# Substitutions in a nanobody against a uracil-DNA glycosylase-like protein

The target was a bacterial uracil-DNA glycosylase-like domain-containing protein.

Target sequence: MPELFVKQLASYHAPGVFNPWSETDPQNDRGPQGPQIRRAQLQQYLAERIGKAKLLLVAEAIGYQGGHFSGIPMTSERLLLGGLKGKGILPEHAIAGITPQRTSREEVRRDGFTEPTATIVWGFFADNAQDPRSFVLWNAFPWHPYKPAAGLLSNRTPSDEELMDGHRVLHRMIELGSFTRIVAVGKKSASQLATLGIAACEVRHPANGGAGLFRRQMAELLKGV

Starting nanobody, numbered sequentially along the chain: QVQLVESGGGLVQAGGSLRLSCAASGYTIELLDMGWYRQAPGKERELVAGISGDDGSTYYADSVKGRFTISRDNAKNTVYLQMNSLKPEDTAVYYCAARDIFSRTYNYWGQGTQVTVSS

Predicted complex (target, then binder):
Amino acid sequence: MPELFVKQLASYHAPGVFNPWSETDPQNDRGPQGPQIRRAQLQQYLAERIGKAKLLLVAEAIGYQGGHFSGIPMTSERLLLGGLKGKGILPEHAIAGITPQRTSREEVRRDGFTEPTATIVWGFFADNAQDPRSFVLWNAFPWHPYKPAAGLLSNRTPSDEELMDGHRVLHRMIELGSFTRIVAVGKKSASQLATLGIAACEVRHPANGGAGLFRRQMAELLKGV
Amino acid sequence: QVQLVESGGGLVQAGGSLRLSCAASGYTIELLDMGWYRQAPGKERELVAGISGDDGSTYYADSVKGRFTISRDNAKNTVYLQMNSLKPEDTAVYYCAARDIFSRTYNYWGQGTQVTVSS
């Protein structure tokens, strides 16, 4: 089930989009095994959560600071490599059934990239003693849209056409899971989900000074779970 | 690998009916968008009818609406095109095509089956 779902994710290709589960990043990956490692990590992440997690949190798209190298939405490689232990965020919070492997070269970022939004999200659940298997983190566009002129270490907003491609994936994720609450992380995500006809609760995106409001809104939302 | 085998083509008089079949192997059709394309001599291949793997939604070209029906039998892993009220303009090679429901591109194609509609 998660294995087939991840295989299907790997089949997507579009101009200006990096697929972490089928493509090697020729400049920034350590070697050719990046896609295989990223598939295994996402497969394990989902296997530990599907059928159990009641919350689905949806942000806009994968970025190079997160899922591009880790293979897991809203999850930085630095987290998987143990670099966030000082914040109470451990690699086994994300995946416990396999040992995480680095896919990026150390020359690009010694300790792996970190995604500040992802750190705030993971930190919230850790600080509130939530079971890390009680939620799934996802993206409305589940691949990495980049700026071709700037290269693979860049991010852009997915187009409307690209978001429609992600729609089928999101509906499939919802069918596979047992989610009782879908949370839109930020106004852009909320607008995207509304356009797709998916009922979701909006919370403030943690970026740009939003971390405090994000935490308060999420805490209030958890009271109703 | 997905393999697609068409059958059911032939010669039929105008106003008649044919039923095309496309048997898929190597993948369940519930995970494939499937469609029927046709190509008349000297013309480009055109999508005639389609069915989505995930929800079974159907599409029809304007030229065939009300006359053609696409359907599927998941147990037989087969998609059908029922063609009624056939016209000489429907004469073409009909191809079954498929793509993974997460893919943009129809990558799997059958060999085609000839449909000829005589006056």
């Amino acid at each position: 089930m998660p294995e087939l779902f991840v295989k299907q994710l790997a089949s997507y290709h579009a101009p200006g989009v990096f697929n972490p589960w089928s493509e090697t990043d020729p400049q920034n990956d350590r070697g050719p095994q990046g896609p295989q490692i990223r598939r295994a990590q996402l497969q394990q992440y989902l296997a530990e959560r599907i059928g159990k997690a009641k919350l689905l949190l949806v942000a806009e798209a994968i970025g190079y600071q997160g899922g591009h190298f880790s293979g897991i939405p809203m999850t930085s490689e630095r987290l998987l490599l143990g670099g966030l232990k000082g914040k109470g965020i451990l690699p086994e919070h994300a995946i416990a059934g396999i040992t995480p492997q680095r896919t990026s070269r150390e020359e690009v970022r010694r300790d792996g990239f970190t995604e500040p939004t992802a750190t705030i999200v993971w930190g919230f659940f850790a600080d509130n003693a939530q079971d890390p298997r009680s939620f799934v983190l996802w993206n409305a566009f589940p691949w990495h849209p980049y700026k071709p002129a700037a290269g693979l270490l860049s991010n852009r907003t997915p187009s409307d056409e690209e978001l429609m491609d992600g729609h089928r994936v999101l509906h499939r994720m919802i069918e596979l899971g047992s989610f009782t609450r879908i949370v839109a992380v930020g106004k852009k995500s909320a607008s995207q989900l509304a356009t797709l006809g998916i009922a979701a609760c909006e919370v403030r995106h943690p970026a740009n000074g939003g971390a405090g409001l994000f935490r308060r809104q999420m805490a209030e939302l958890l009271k109703g779970v | 690998q997905v393999q697609l085998v068409e059958s059911g083509g032939g010669l039929v008089q105008a106003g008649g009916s044919l039923r095309l079949s496309c048997a898929a192997s190597g993948y369940t059709i519930e995970l494939l968008d499937m469609g029927w394309y046709r190509q008349a001599p000297g013309k480009e291949r055109e999508l005639v009818a389609g069915i989505s793997g995930d929800d079974g939604s159907t599409y029809y070209a304007d030229s065939v609406k009300g006359r053609f029906t696409i359907s599927r039998d998941n147990a037989k892993n087969t998609v059908y095109l029922q063609m009624n009220s056939l016209k000489p303009e429907d004469t073409a090679v009909y191809y079954c095509a498929a793509r993974d429901i997460f893919s943009r591109t129809y990558n799997y194609w059958g060999q085609g089956t000839q449909v000829t509609v005589s006056s």

All structures and binding effects described here were computed, and only experiments could confirm them.

## 1. Y27A+D100S

The binder's Tyr27, in CDR1, grazed target Leu4 and Gln8, while Asp100, in CDR3, rested against Gln8. Replacing both improved predicted binding, and the mutant became the running best.

Ala27 made no lasting contact, and Ser100 lay against target Ser11 and Tyr12. The nanobody shifted, bringing its Ile101 against target Gln8 and its Phe102 against Trp143. Its Asp54 switched salt-bridge partners from target Arg168 to Arg172, and Arg168 also lost its pairing with binder Asp33 and its proximity to the like-charged Arg99. The gain may have come from this reseating, but neither substitution was tested alone.

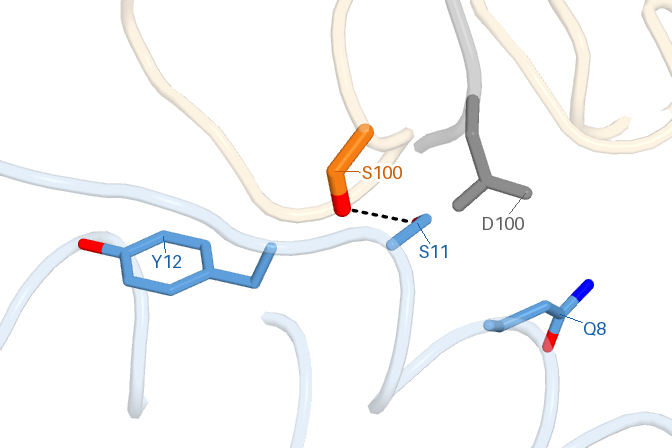
D100S beside target Gln8, Ser11 and Tyr12, with the old side chain gray, the new one orange and target residues blue. The close-ups each come from a single predicted structure, whose polar contacts are dashed; the discussion ignores those that don't recur across predictions.

## 2. D54N+I101T

Binder Asp54, in CDR2, formed a salt bridge with target Arg172, and Ile101, in CDR3, leaned on target Gln8. This mutant ranked far worse than the running best. Asn54 held only a hydrogen bond to Arg172, while Thr101 retained Gln8 and added a backbone hydrogen bond to target Arg168. Losing the charge pair probably mattered, as perhaps did the return of binder Arg99 near Arg168.

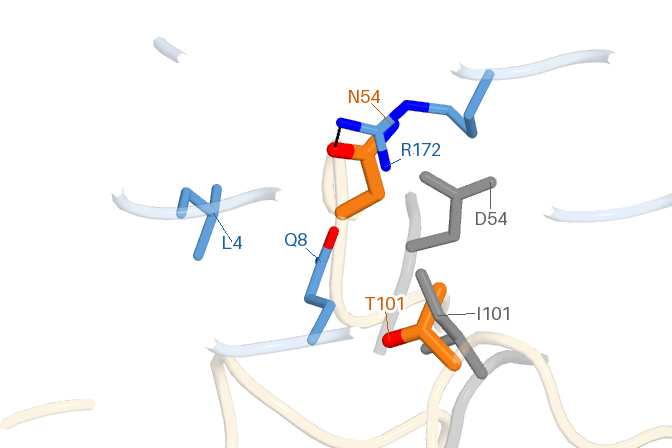
D54N and I101T with target Leu4, Gln8 and Arg172.

## 3. I101Q

Binder Ile101, which lay against target Gln8, was changed alone. Predicted binding was greatly reduced. Gln101 only brushed target Gln8 and Arg168, and the salt bridge from binder Asp54 disappeared, suggesting that the branched, nonpolar isoleucine helped to position its surroundings.

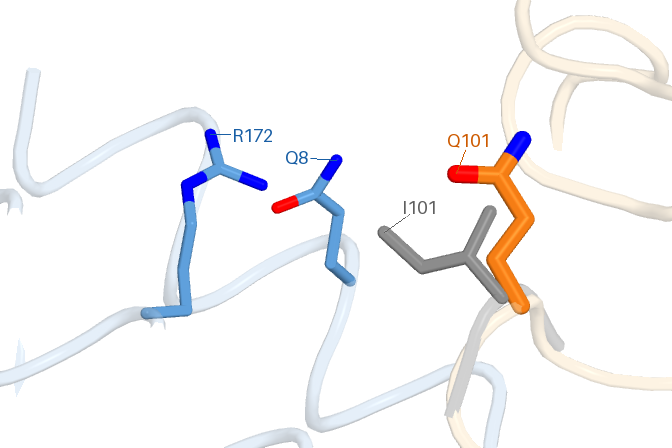
I101Q with target Gln8 and Arg172.

## 4. F102I

In CDR3, Phe102 sat among target Gln8, Leu9, Trp143, Arg168 and Val169, with its backbone hydrogen-bonded to Arg168. With isoleucine there, the design ranked far worse. The nanobody could not be placed reliably; a smaller, branched side chain probably could not fill the space the ring had occupied between the target's helices.

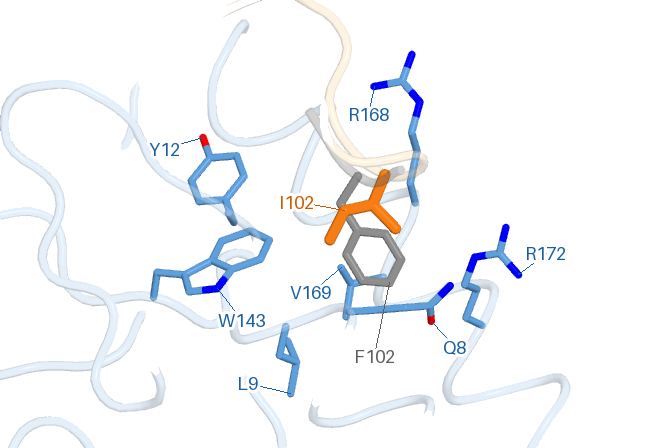
F102I among target Gln8, Leu9, Trp143, Arg168 and Val169.

## 5. S103R

Ser103, also in CDR3, touched Tyr12 in a target loop. The arginine mutant ranked better and was carried forward as the running best. Arg103 kept that contact, and both it and binder Asn107 gained hydrogen bonds to the backbone of target His13. The longer side chain apparently secured CDR3 to this loop, outweighing the renewed approach of binder Arg99 to target Arg168.

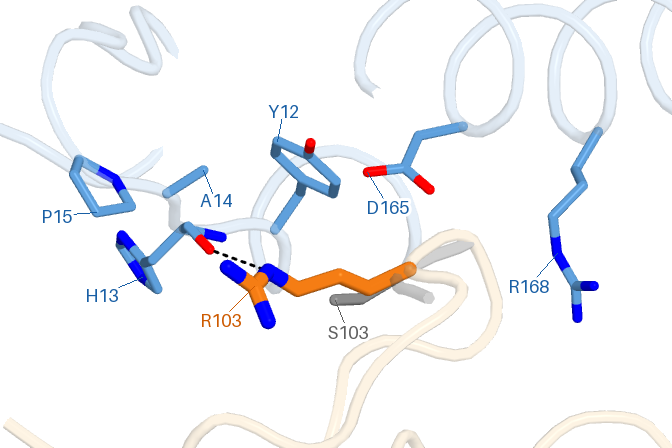
S103R beside target Tyr12, His13, Ala14 and Pro15.

## 6. D54S+R103S

Binder Asp54 paired with target Arg172, and binder Arg103 engaged Tyr12 and the His13 backbone. Serine at both positions sharply reduced predicted binding. No dependable arrangement emerged, plausibly because two separate attachments were weakened at once.

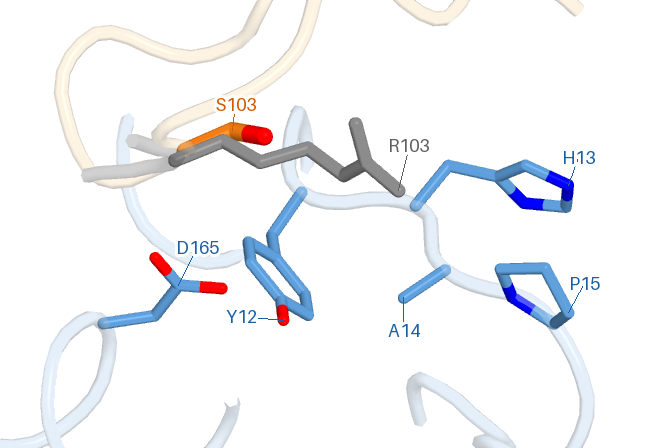
R103S beside target Tyr12, His13, Ala14 and Pro15.

## 7. L32R+R103W

Leu32, in CDR1, skimmed target Ser11, while binder Arg103 held the loop at Tyr12 and His13. The pair of substitutions ranked far worse than the running best. The modelled complex was too uncertain to show whether the added charge at 32 or the bulky ring at 103 was responsible.

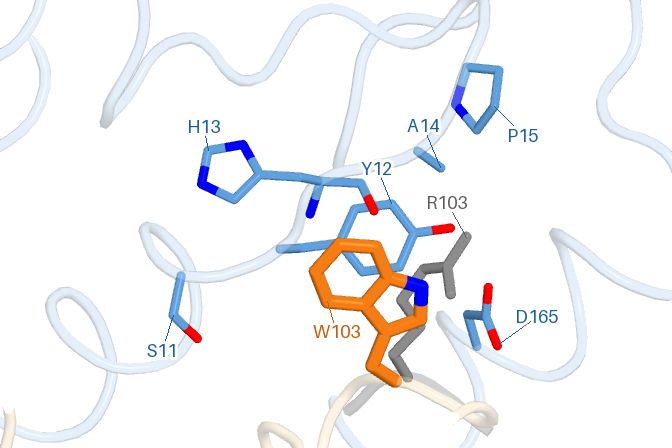
R103W with target Ser11, Tyr12 and His13.

## 8. L32N+F102V

Binder Leu32 made glancing contact with target Ser11, whereas Phe102 was surrounded by target residues including Leu9, Trp143 and Val169. Predicted binding was much reduced, and the binder's position became uncertain. Loss of the aromatic ring was the likelier cause, given F102I, although Asn32 may have contributed.

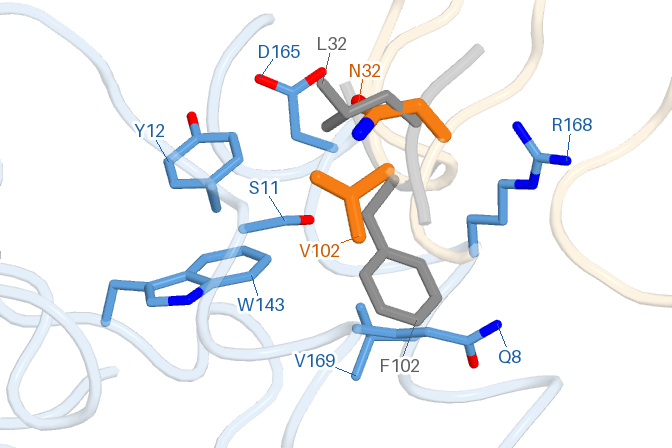
L32N and F102V with target Gln8, Ser11, Trp143 and Val169.

## 9. D54T+S100N

Binder Asp54 supplied the salt bridge to target Arg172, and binder Ser100 rested on Tyr12. This combination ranked far worse. It gave no trustworthy contacts to inspect, but neutral threonine could not have preserved the charge pair.

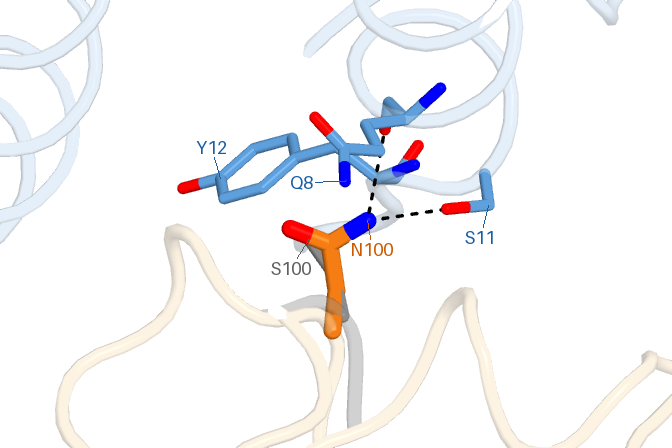
S100N with target Gln8, Ser11 and Tyr12.

## 10. D54T

Here binder Asp54, the partner of target Arg172, was the only residue replaced. The result was a large reduction in predicted binding. Thr54 found no stable contact with the target, giving the most direct indication that the carboxylate and its salt bridge mattered.

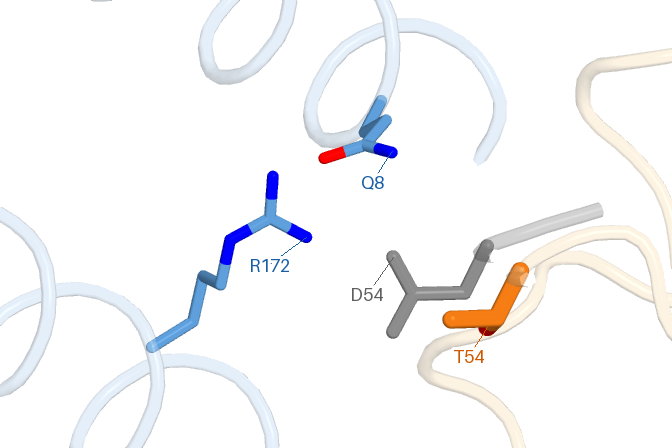
D54T with target Gln8 and Arg172.

## 11. L32I+F102Y

Binder Leu32 lay just within reach of target Ser11, and Phe102 nestled against target Gln8, Leu9, Trp143, Arg168 and Val169. The mutant ranked far worse. Ile32 still grazed Ser11, while Tyr102 kept most of the ring's neighbours but lost Leu9 and reached target Arg172. The hydroxyl may have suited this largely nonpolar recess poorly, though its effect was not separated from that of L32I.

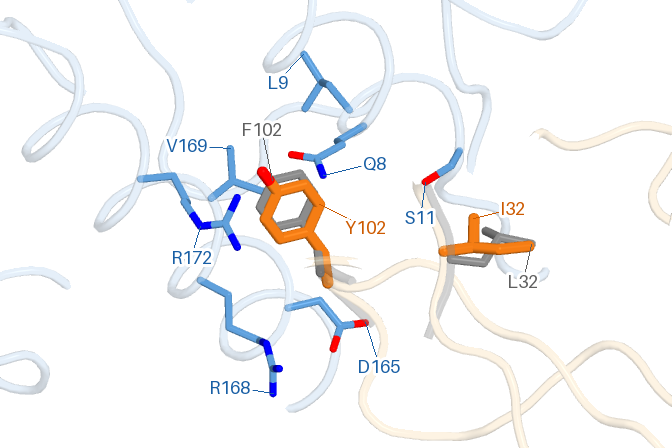
L32I and F102Y with target Leu9, Ser11, Val169 and Arg172.

## 12. S100N+R104L

In CDR3, Ser100 touched target Tyr12, and Arg104 lay along target Met164 with a backbone hydrogen bond to Asp165. Predicted binding was strongly reduced.

Asn100 kept Tyr12 and added hydrogen bonds to target Ser11 and the Gln8 backbone. Leu104 retained the Asp165 bond but left Met164, and binder Asn107 lost its bond to target His13. The new bonds apparently did not offset these losses, or the cost of placing leucine near acidic residues.

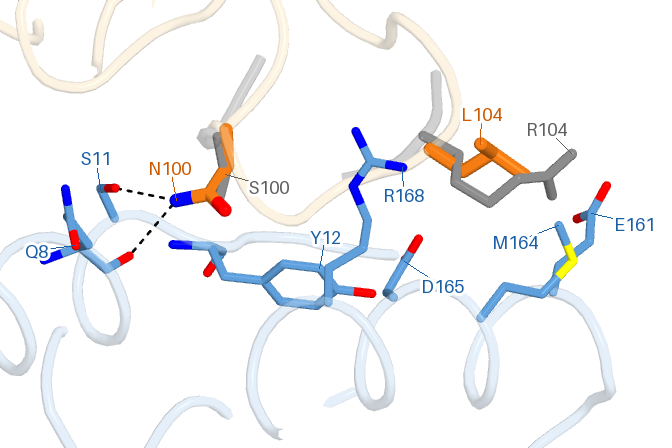
S100N and R104L with target Gln8, Ser11, Tyr12, Met164 and Asp165.

## 13. S100M+I101L

Binder Ser100 adjoined target Tyr12, while Ile101 contacted target Gln8 and, through its own backbone, Arg168. Against the running best, this mutant ranked far worse. No reliable binding geometry was found, so crowding by methionine or a poorer fit of leucine remained conjecture.

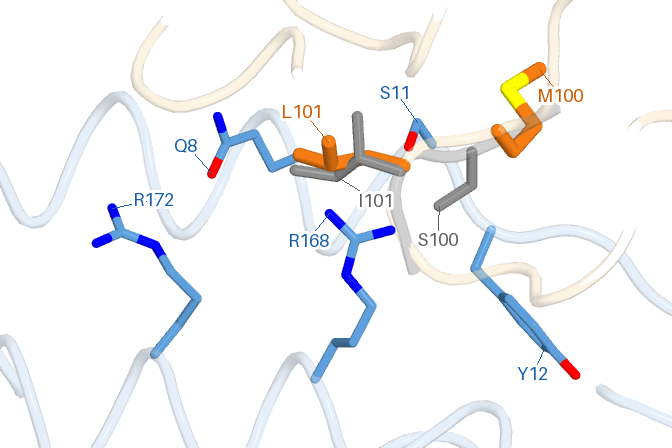
S100M and I101L with target Gln8, Tyr12 and Arg168.

## 14. R103Q

Binder Arg103 lay against target Tyr12 and hydrogen-bonded to the His13 backbone. Glutamine greatly reduced predicted binding. It preserved both contacts and added a backbone bond to target Arg168, yet binder Asn107 lost His13, and Ser100 traded Tyr12 for target Ser11. Arginine's value may therefore have lain partly in supporting neighbouring contacts.

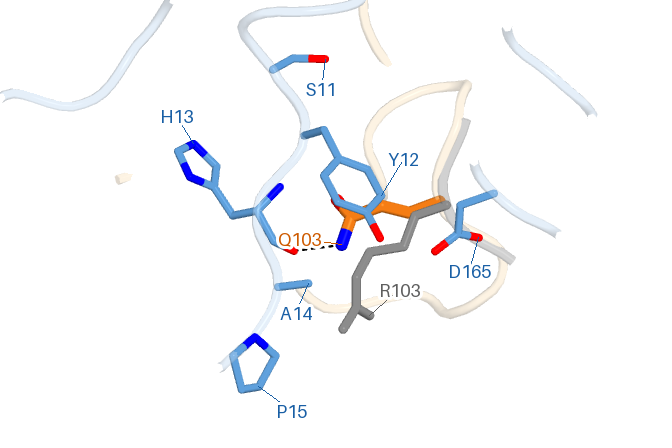
R103Q with target Ser11, Tyr12 and His13.

## 15. F102I

With Arg103 now in the binder, Phe102 still contacted target Gln8, Leu9, Trp143, Arg168 and Val169. The isoleucine mutant ranked far worse in this background too. Its placement was again unreliable, suggesting that the added bonds to the target loop could not make up for the ring.

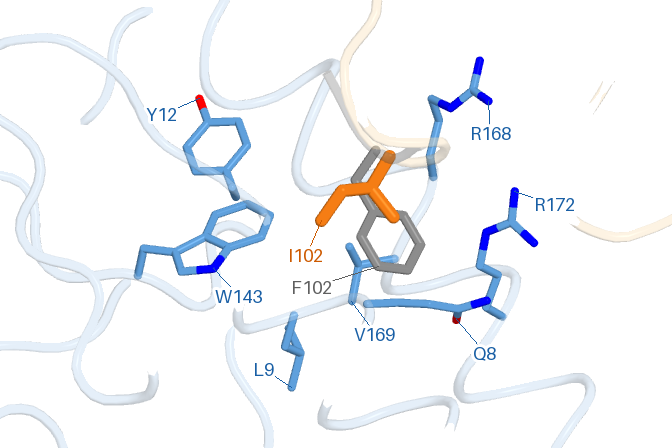
F102I with target Gln8, Leu9, Trp143, Arg168 and Val169.

## 16. R103Q+R104Y

Binder Arg103 engaged target Tyr12 and His13, and its neighbour Arg104 met target Met164 and Asp165. Replacing both left predicted binding far lower, with no credible model of the complex. R103Q had been very costly alone, so little could be inferred about Tyr104.

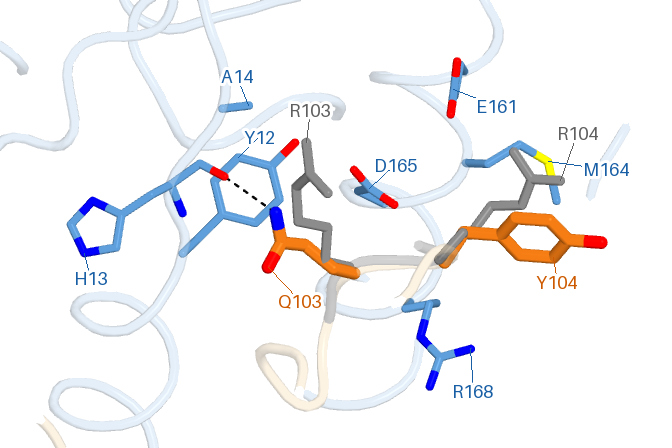
R103Q and R104Y with target Tyr12, His13, Met164 and Asp165.

## 17. L31I+R104T

Leu31, in CDR1, lightly touched target Leu4, Lys7, Gln8 and Ser11; binder Arg104 rested on Met164 and bonded through its backbone to Asp165. Predicted binding improved, making this mutant the running best.

Ile31 settled against target Lys7. Thr104 kept the backbone bond and added hydrogen bonds to target Asp165 and Arg168, while binder Arg99 no longer sat close to Arg168. A short hydroxyl side chain, able to donate and accept, plausibly suited this mixed-charge patch, although either substitution could have produced the gain.

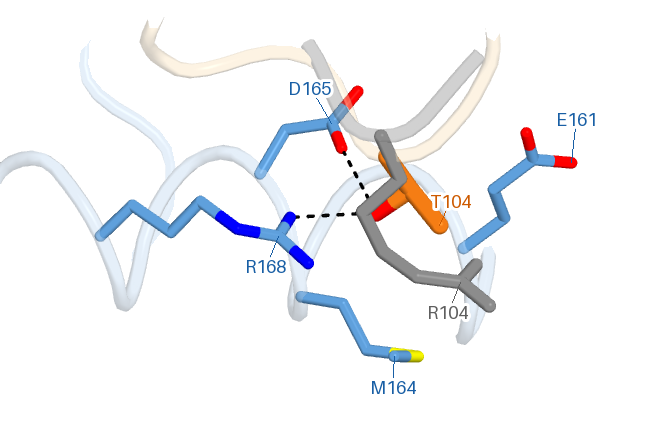
R104T with target Glu161, Met164, Asp165 and Arg168.

## The resulting design and the target's preferences

The best design overall carried Y27A+L31I+D100S+S103R+R104T. It ranked far better than the starting nanobody, and its interface was predicted with confidence.

Final sequence: QVQLVESGGGLVQAGGSLRLSCAASGATIEILDMGWYRQAPGKERELVAGISGDDGSTYYADSVKGRFTISRDNAKNTVYLQMNSLKPEDTAVYYCAARSIFRTTYNYWGQGTQVTVSS

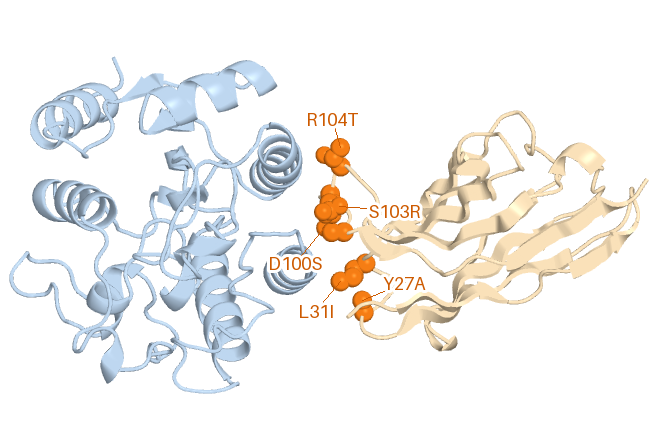
The whole final complex, with the target pale blue, the binder pale orange and side chains that differ from the start as orange spheres.

The predictions favored an interface carried by CDR3 and supported by an acidic CDR2 residue, Asp54, opposite target Arg172. At its centre they preferred phenylalanine at binder position 102, among target Phe5, Leu9, Trp143 and Val169, and isoleucine at 101 against Gln8. Along the target loop at Tyr12 and His13, they favored a small serine at binder position 100 and arginine at 103, assisted by Asn107. Binder Thr104 and Thr105 offered hydrogen bonds to the target's charged patch of Glu161, Asp165 and Arg168, while binder Ile31 met Lys7. The support for Ala27 with Ser100, and for Ile31 with Thr104, came only in pairs.

The predictions disfavored neutral replacements for binder Asp54, glutamine at 101 or 103, and smaller aliphatic side chains at 102. Double mutants with tyrosine at 102 or larger residues at 100 also fared poorly, and extra hydrogen bonds did not rescue designs that lost established contacts.